# Side-chain preferences of a minibinder against a GntR C-terminal domain

An arginine stands out beside the hydrophobic middle of a mostly helical site on the target, a GntR C-terminal domain-containing protein from Eubacteriales. All structures and outcomes described here are predictions, not laboratory measurements.

Target sequence: MIEPDIAALACANATAGQLAQLKVLCDEVEMLYTQGHDHIQKDVEFHSYIAKISGNMVVERLIPVINTSVVVFANITYRRLMNETIETHRAIVSCIEKRDAVGAKCAMNMHLTYNRQAIMELITEQKSKNKIKKNTSDV

Starting binder, 68 residues: SDGGDDDKRKMFEKLEEAVPELIKVAKKFKEIEDDDDDDDEDKIELLIEIMELMEKIFELIEKLFKAQ

Predicted complex (target, then binder):
């Protein structure tokens, strides 16, 4: 996930209107998520809008890849990361509003770190369930 | 790596190959995610493969972003 550098780029380029829209998307993700509704498409819209704000042609070509990554992570981690997702999304928007490129990059890095850790925890939990069945490397 | 349109083109081609594979593996995981099977080595393998594909994709994105 390279969105940390893209979030930093959005700090330089976001217009007041784009910021207002990004805040709307952030609020809609939170609302859907806390109500137990499917928030994933709105999460995709949030991340893809940050990429669009960057105004960079290479980044815009990467939007479909970014969208797929968001869908895959969110479908795996949605039961584990509600508070973390809401809080890191708010931090990213706040940093973009303040034009704090370092802060936006750090907030997006934390968002991605939570998702990586949640998947690693799932792997660890599943390995604990399978402990009796691990015997292929011993042969 | 930052000198060639050929290098950028190859990286985009690698992305275009990796993304459908990620979708395929993620769909397979989703199909078995809720099975409460004692032998869930398939779940572990699919999660590991998802992480490996995503790391490959993230590395390619970073290289493309830095190469511009």
């Amino acid at each position: 996930m390279i969105e940390p550098d893209i979030a930093a780029l959005a700090c330089a380029n976001a217009t007041a209107g784009q910021l207002a829209q990004l805040k709307v998307l952030c609020d809609e993700v939170e609302m859907l998520y806390t109500q137990g509704h499917d928030h994933i498409q709105k999460d995709v819209e949030f991340h893809s809008y940050i990429a669009k704000i960057s105004g960079n042609m290479v980044v815009e070509r990467l939007i479909p890849v970014i969208n797929t990554s968001v869908v895959v992570f969110a479908n795996i981690t949605y039961r584990r990361l509600m508070n973390e997702t809401i809080e890191t999304h708010r931090a990213i928007v706040s940093c973009i509003e303040k034009r704090d490129a370092v802060g936006a990059k750090c907030a997006m890095n934390m968002h991605l770190t939570y998702n990586r850790q949640a998947i690693m925890e799932l792997i660890t939990e599943q390995k604990s369930k399978n402990k009796i069945k691990k015997n292929t490397s011993d042969v | 790596s930052d000198g060639g349109d050929d290098d950028k083109r190859k990286m985009f081609e690698k992305l275009e190959e990796a993304v459908p594979e990620l979708i395929k593996v993620a769909k397979k995981f989703k199909e078995i995610e809720d099975d409460d099977d004692d032998d869930d080595e398939d779940k572990i393998e699919l999660l590991i493969e998802i992480m490996e594909l995503m790391e490959k994709i993230f590395e390619l994105i970073e290289k493309l972003f830095k190469a511009q």

That arginine, target Arg116, forms a salt bridge with binder Glu55. The binder's first helix follows target Arg61, Val65, Thr68, Val72 and Ile76, while its second runs from target Gln126 past Phe73 to Ile6. Each step applies several mutations together to the running best.

## Contacts along the two helices

Step 1 combines Val19Ile, Asp40Glu and Ile44Asp, and is strongly disfavored by the calculation. The variant cannot be placed reliably on the target. Originally, binder Val19 rests against target Val65 and Thr68, Asp40 hydrogen-bonds to target Gln126, and Ile44 lies along target Gln126 and Lys127. A short, charged aspartate may be a poor replacement for that isoleucine packing.

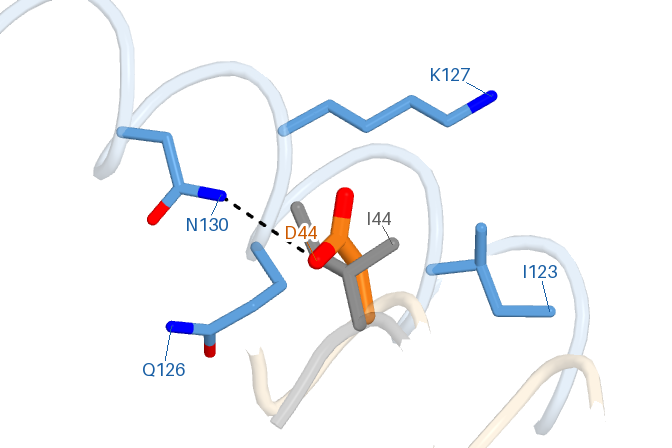
Ile44Asp is shown with the old side chain in gray, the new one in orange, and target Ile123, Gln126, Lys127 and Asn130 in blue. Dashes in these pictures mark polar contacts in a single prediction; only those that persist from model to model count as bonds in the text.

With Leu22Trp, Glu55Trp and Leu64Trp, the step 2 variant is expected to be a much weaker binder. No dependable complex emerges. The mutations replace a leucine against target Val72, the acid paired with target Arg116, and a leucine grazing target Val58 and Leu62. The bulky indole rings may keep the helices from seating.

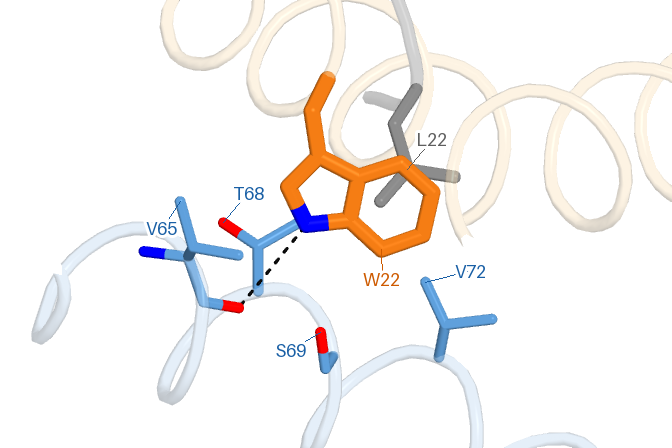
Leu22Trp is drawn with target Val65, Thr68, Ser69 and Val72.

Step 3 introduces Phe12Tyr, Val19Asn and Asp40Tyr, which the calculation favors, so all three enter the running best. In the first helix, Tyr12 keeps target Arg61 and adds Leu62, while Asn19 preserves the valine's packing and hydrogen-bonds to target Thr68. Early in the second helix, Tyr40 trades target Gln126 for Lys129, Asn130 and Lys133, plausibly because a ring suits the hydrocarbon stems of lysines. Nearby, binder Asp38 gains a backbone hydrogen bond to target Lys133, and binder Glu41 a salt bridge with target Lys134. The gain cannot be assigned to one mutation.

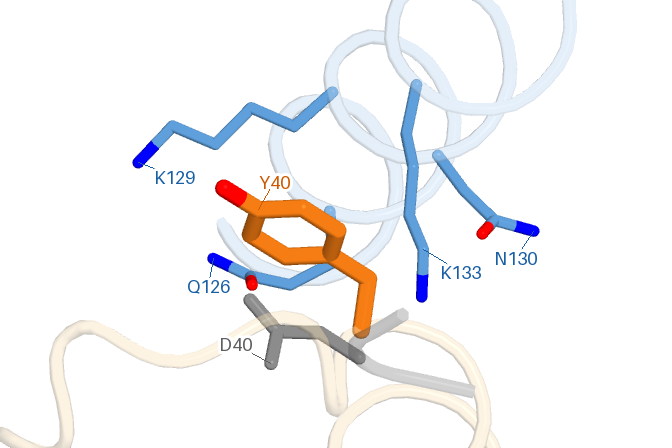
Asp40Tyr appears beside target Gln126, Lys129, Asn130 and Lys133.

## The second helix and its flanking loops

Glu41Asn, Glu55Phe and Gln68Val, in step 4, give what is expected to be a far weaker binder. Binder Asn41 still hydrogen-bonds to target Asn130 but has no charge to pair with Lys134. Binder Phe55 loses target Arg116, and terminal Val68 loses target Val58 and the hydrogen bond to Asn56. Removing these polar links together probably explains the decline.

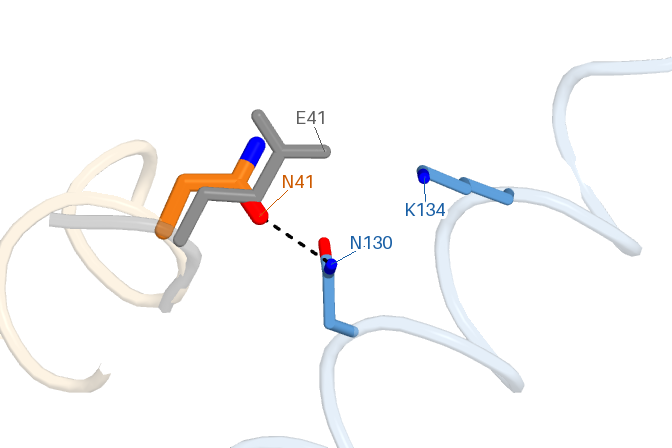
Glu41Asn is shown with target Asn130 and Lys134.

Step 5 brings Asp38Thr, Ile50Leu and Phe65Ala, a set the calculation heavily disfavors. Binder Leu50 still meets target Ile76, but Thr38 in the loop forfeits the hydrogen bond to target Lys133. Where binder Phe65 covers target Asp5, Ile6, Leu9 and Val59, alanine only skims the surface, probably leaving a largely hydrophobic patch unfilled.

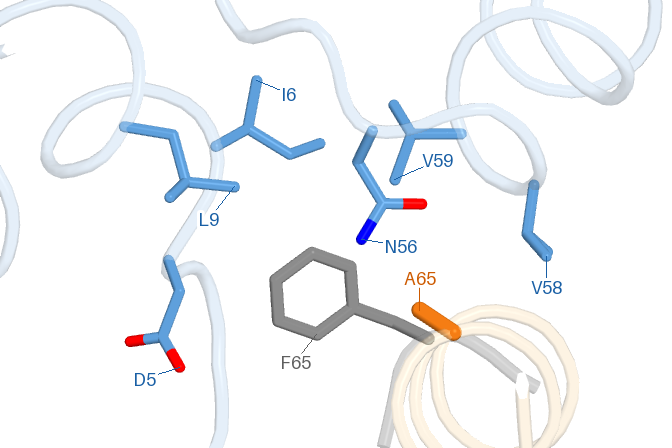
Phe65Ala is drawn among target Asp5, Ile6, Leu9, Asn56, Val58 and Val59.

In step 6, Tyr40Phe, Ile57Gln and Gln68Val are expected to make a much weaker binder. Its placement is too uncertain for contacts to explain why. The binder loses the hydroxyl near target Asn130 and the amide bonded to target Asn56, and becomes more polar beside target Val65 and Ser69.

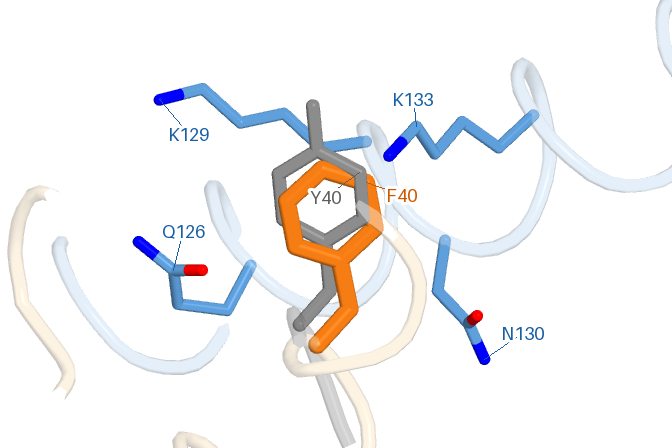
Tyr40Phe appears with target Gln126, Lys129, Asn130 and Lys133.

Step 7, comprising Tyr12Phe, Glu41Tyr and Phe58Leu, is sharply disfavored. Binder Phe12 retains target Arg61 and Leu62, whereas Tyr41 merely leans on target Asn130, without the glutamate's hydrogen bond or salt bridge. Binder Leu58 gives up the ring's packing against target Ser69, Phe73 and Leu112. Either loss could contribute.

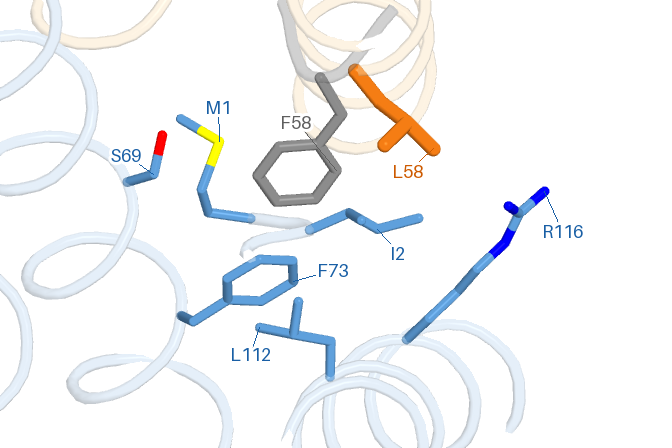
Phe58Leu is shown with target Met1, Ile2, Ser69, Phe73, Leu112 and Arg116.

Ile32Met, Asp42Arg and Phe65Met make up step 8, and the result is expected to be a stronger binder. All three are carried forward. Binder positions 32 and 42 have no persistent target contact before or after, while Met65 covers target Asp5, Ile6, Leu9 and Val59 as phenylalanine does. Elsewhere, binder Leu15 gains target Leu62 and binder Tyr40 gains target Gln126, though binder Asp34 loses a salt bridge with target Arg79. Flexible methionine may let the helices settle better, but indirect effects of the other mutations remain possible.

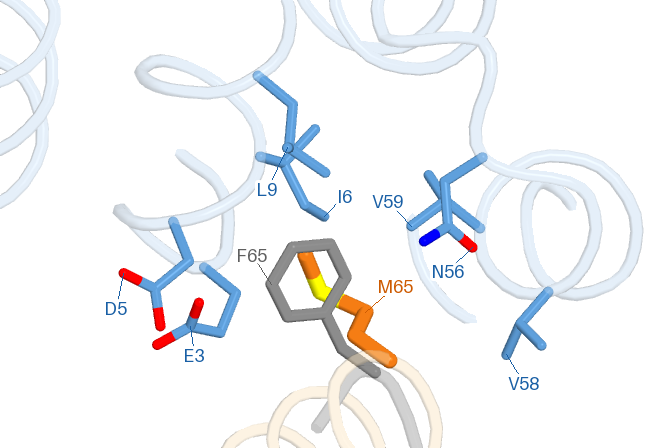
Phe65Met is drawn with target Glu3, Asp5, Ile6, Leu9, Asn56, Val58 and Val59.

## The middle of the interface

Step 9 applies Leu15Val, Ile48Glu and Phe58Gln, which are neither favored nor disfavored, so the running best stays. Binder position 15 shifts from target Leu62 to Val65, and position 48 still only brushes target Ile123. Binder Gln58 loses the aromatic packing, and Glu55 parts from target Arg116. A new salt bridge between binder Glu16 and target Arg61, with added packing against target Val58, may compensate. Losing binder Phe58 is therefore not always costly, which cautions against blaming it alone for step 7.

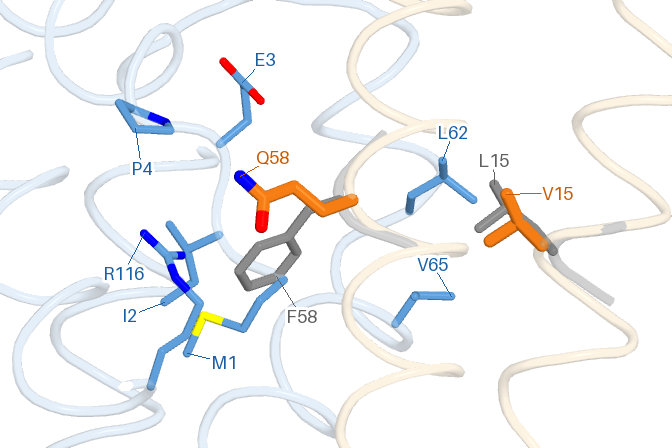
Phe58Gln and Leu15Val appear with target Met1, Ile2, Glu3, Pro4, Leu62, Val65 and Arg116.

After Glu13Ala, Leu22Phe and Phe29Tyr in step 10, predicted binding is about the same, and the mutations are not kept. Binder position 13 stays off the interface, and Tyr29 holds target Ile76 but loses Leu122. Binder Phe22 extends beyond target Val72 to Ser69 and Phe73, while binder Met54 and Phe58 give up contacts there. The ring seems to redistribute packing more than add to it.

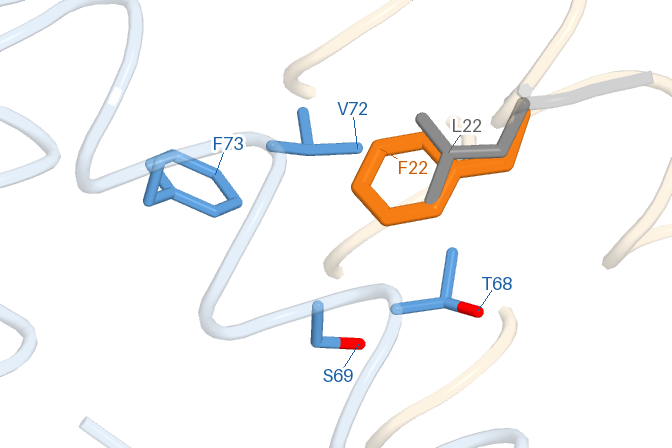
Leu22Phe is shown beside target Thr68, Ser69, Val72 and Phe73.

Step 11 joins Tyr12Asn, Met54Phe and Glu62Gln, and the calculation strongly disfavors it. Binder Asn12 hardly reaches target Arg61 and loses Leu62. Binder Phe54 keeps target Ser69 and Phe73 but loses Val72, and it may crowd binder Phe58, which leaves target Phe73 and Leu112. Binder Gln62 removes a negative charge near target Glu3 and Asp5, but also loses its packing against Glu3.

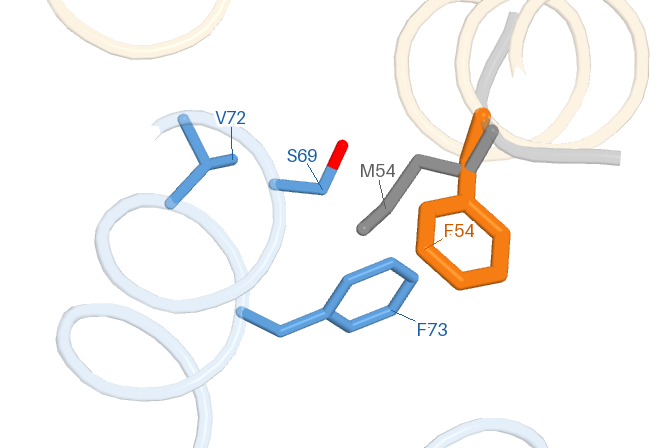
Met54Phe is drawn with target Ser69, Val72 and Phe73.

## The target's acidic N-terminus and C-terminal helix

The step 12 variant, carrying Asn19Lys, Ile61Ala and Glu62Asp, is expected to be a weaker binder. Binder Lys19 hydrogen-bonds to the backbone of target Arg61 but leaves Thr68. Binder Ala61 moves from target Glu3 to Leu62, and binder Asp62 loses target Glu3 while remaining near the like charge of Asp5. Binder Tyr12 and Leu15 both lose target Leu62, suggesting a less suitable seating of the first helix.

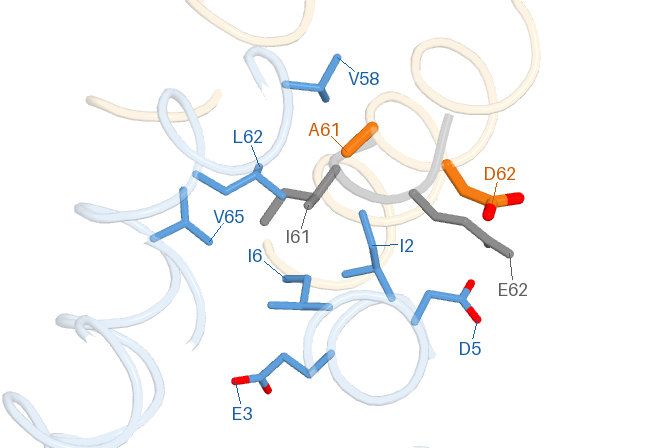
Ile61Ala and Glu62Asp appear among target Ile2, Glu3, Asp5, Ile6, Val58, Leu62 and Val65.

Tyr40Phe, Leu47Phe and Gln68Lys follow in step 13 and are heavily disfavored. No trustworthy bound arrangement is found. In the running best, binder Leu47 fits against target Ile76, Leu122 and Ile123, where a ring may be too large. The missing hydroxyl at binder position 40 or the new charge beside target Val58 could also matter.

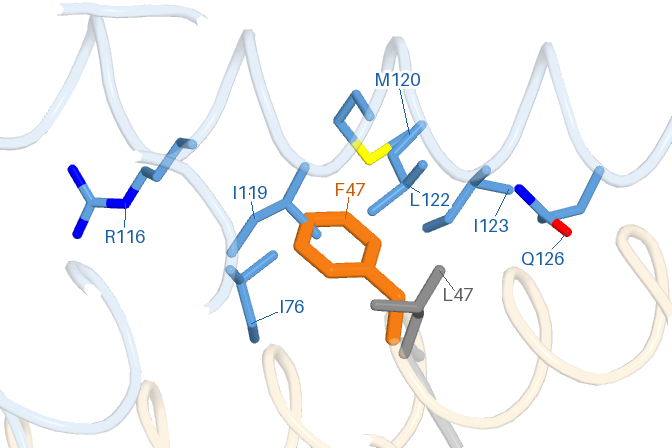
Leu47Phe, overlaid on the earlier design's pose, is shown with target Ile76, Arg116, Ile119, Met120, Leu122, Ile123 and Gln126.

Step 14 makes Tyr40Arg, Ile61Ser and Glu62Lys, and a far weaker binder is expected. Binder Arg40 hydrogen-bonds to the backbone of target Lys129 but loses Gln126 and Lys133, and binder Asp38 loses its backbone hydrogen bond. A positive charge may sit poorly among these lysines. Binder Ser61 and Lys62 shift from target Glu3 toward Ile2, so the charge reversal yields no salt bridge.

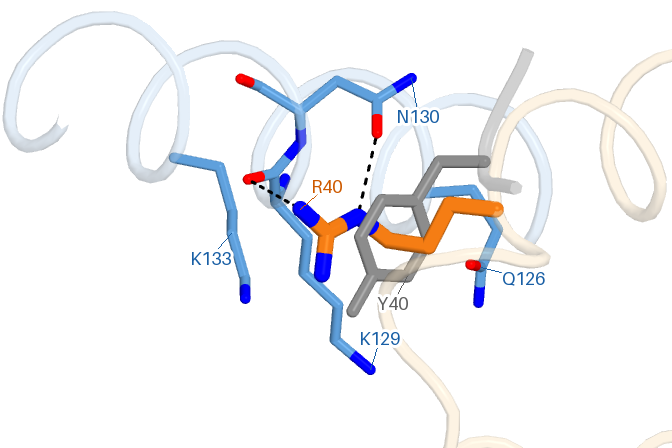
Tyr40Arg is drawn beside target Gln126, Lys129, Asn130 and Lys133.

In step 15, Asp39Glu, Tyr40Phe and Glu55Asn are strongly disfavored by the calculation. Binder Glu39 loses a faint contact with target Lys133, and Phe40 keeps the tyrosine's partners except target Gln126. Binder Asn55 offers target Arg116 a hydrogen bond in place of a salt bridge, and binder Asp38 loses its backbone hydrogen bond. These modest losses may add up.

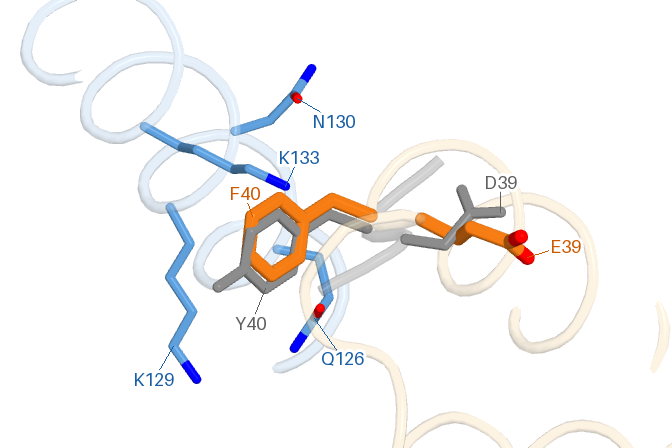
Tyr40Phe and Asp39Glu appear with target Gln126, Lys129, Asn130 and Lys133.

Met51Ile, Met65Asn and Gln68Ile, in step 16, are expected to produce a much weaker binder. Binder Ile51 keeps target Ile119 but exchanges Arg116 for Met120, and binder Ile68 still touches target Val58. Binder Asn65 only grazes target Asp5, leaving Ile6, Leu9 and Val59. As with alanine, uncovering this patch is a likely cost.

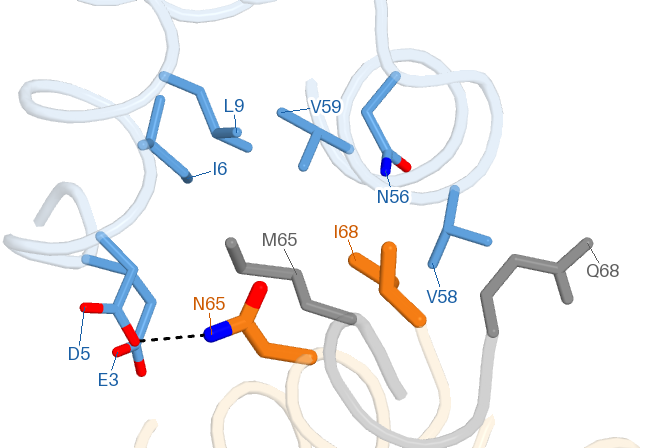
Met65Asn and Gln68Ile are shown with target Glu3, Asp5, Ile6, Leu9, Asn56, Val58 and Val59.

## The interface as a whole

The overall best is the step 8 design, carrying Phe12Tyr, Val19Asn, Ile32Met, Asp40Tyr, Asp42Arg and Phe65Met. It is expected to be a much stronger binder than the starting design, and its interface is predicted with confidence.

Final sequence: SDGGDDDKRKMYEKLEEANPELIKVAKKFKEMEDDDDDDYERKIELLIEIMELMEKIFELIEKLMKAQ

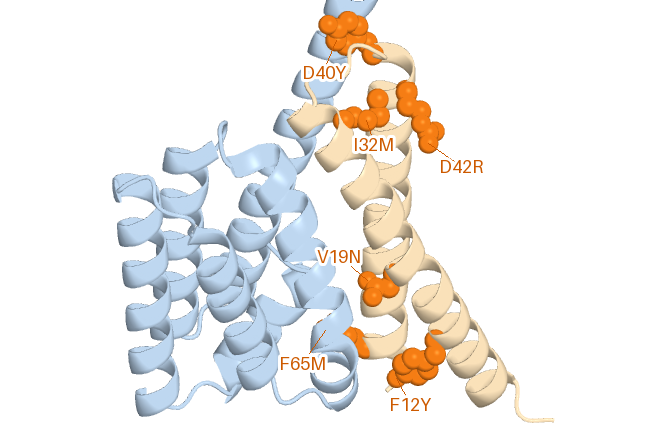
The whole final complex shows the target in pale blue and the binder in pale orange, with side chains that differ from the start as orange spheres.

Since no mutation is tested alone, preferences at single positions are inferences. The predictions favor a hydrophobic center, with binder Leu22, Phe29, Leu47, Ile50, Met51 and Met54 covering target Val72, Phe73, Ile76, Ile119, Leu122 and Ile123. Toward one end, they favor a sizable nonpolar side chain such as methionine at binder position 65, and an aromatic ring at position 12 against target Arg61. At the other, they favor binder Tyr40 along the target's lysines, supported by binder Asp38 and Ile44. Acids at binder positions 41 and 55 complement target Lys134 and Arg116.

Binder positions 15, 22, 29 and 58 tolerate some change when other contacts appear. The predictions disfavor combinations that put small or polar residues at binder position 65, replace Tyr40 or Gln68, neutralize Glu41 or Glu55, charge position 44, or add rings at positions 47 and 54.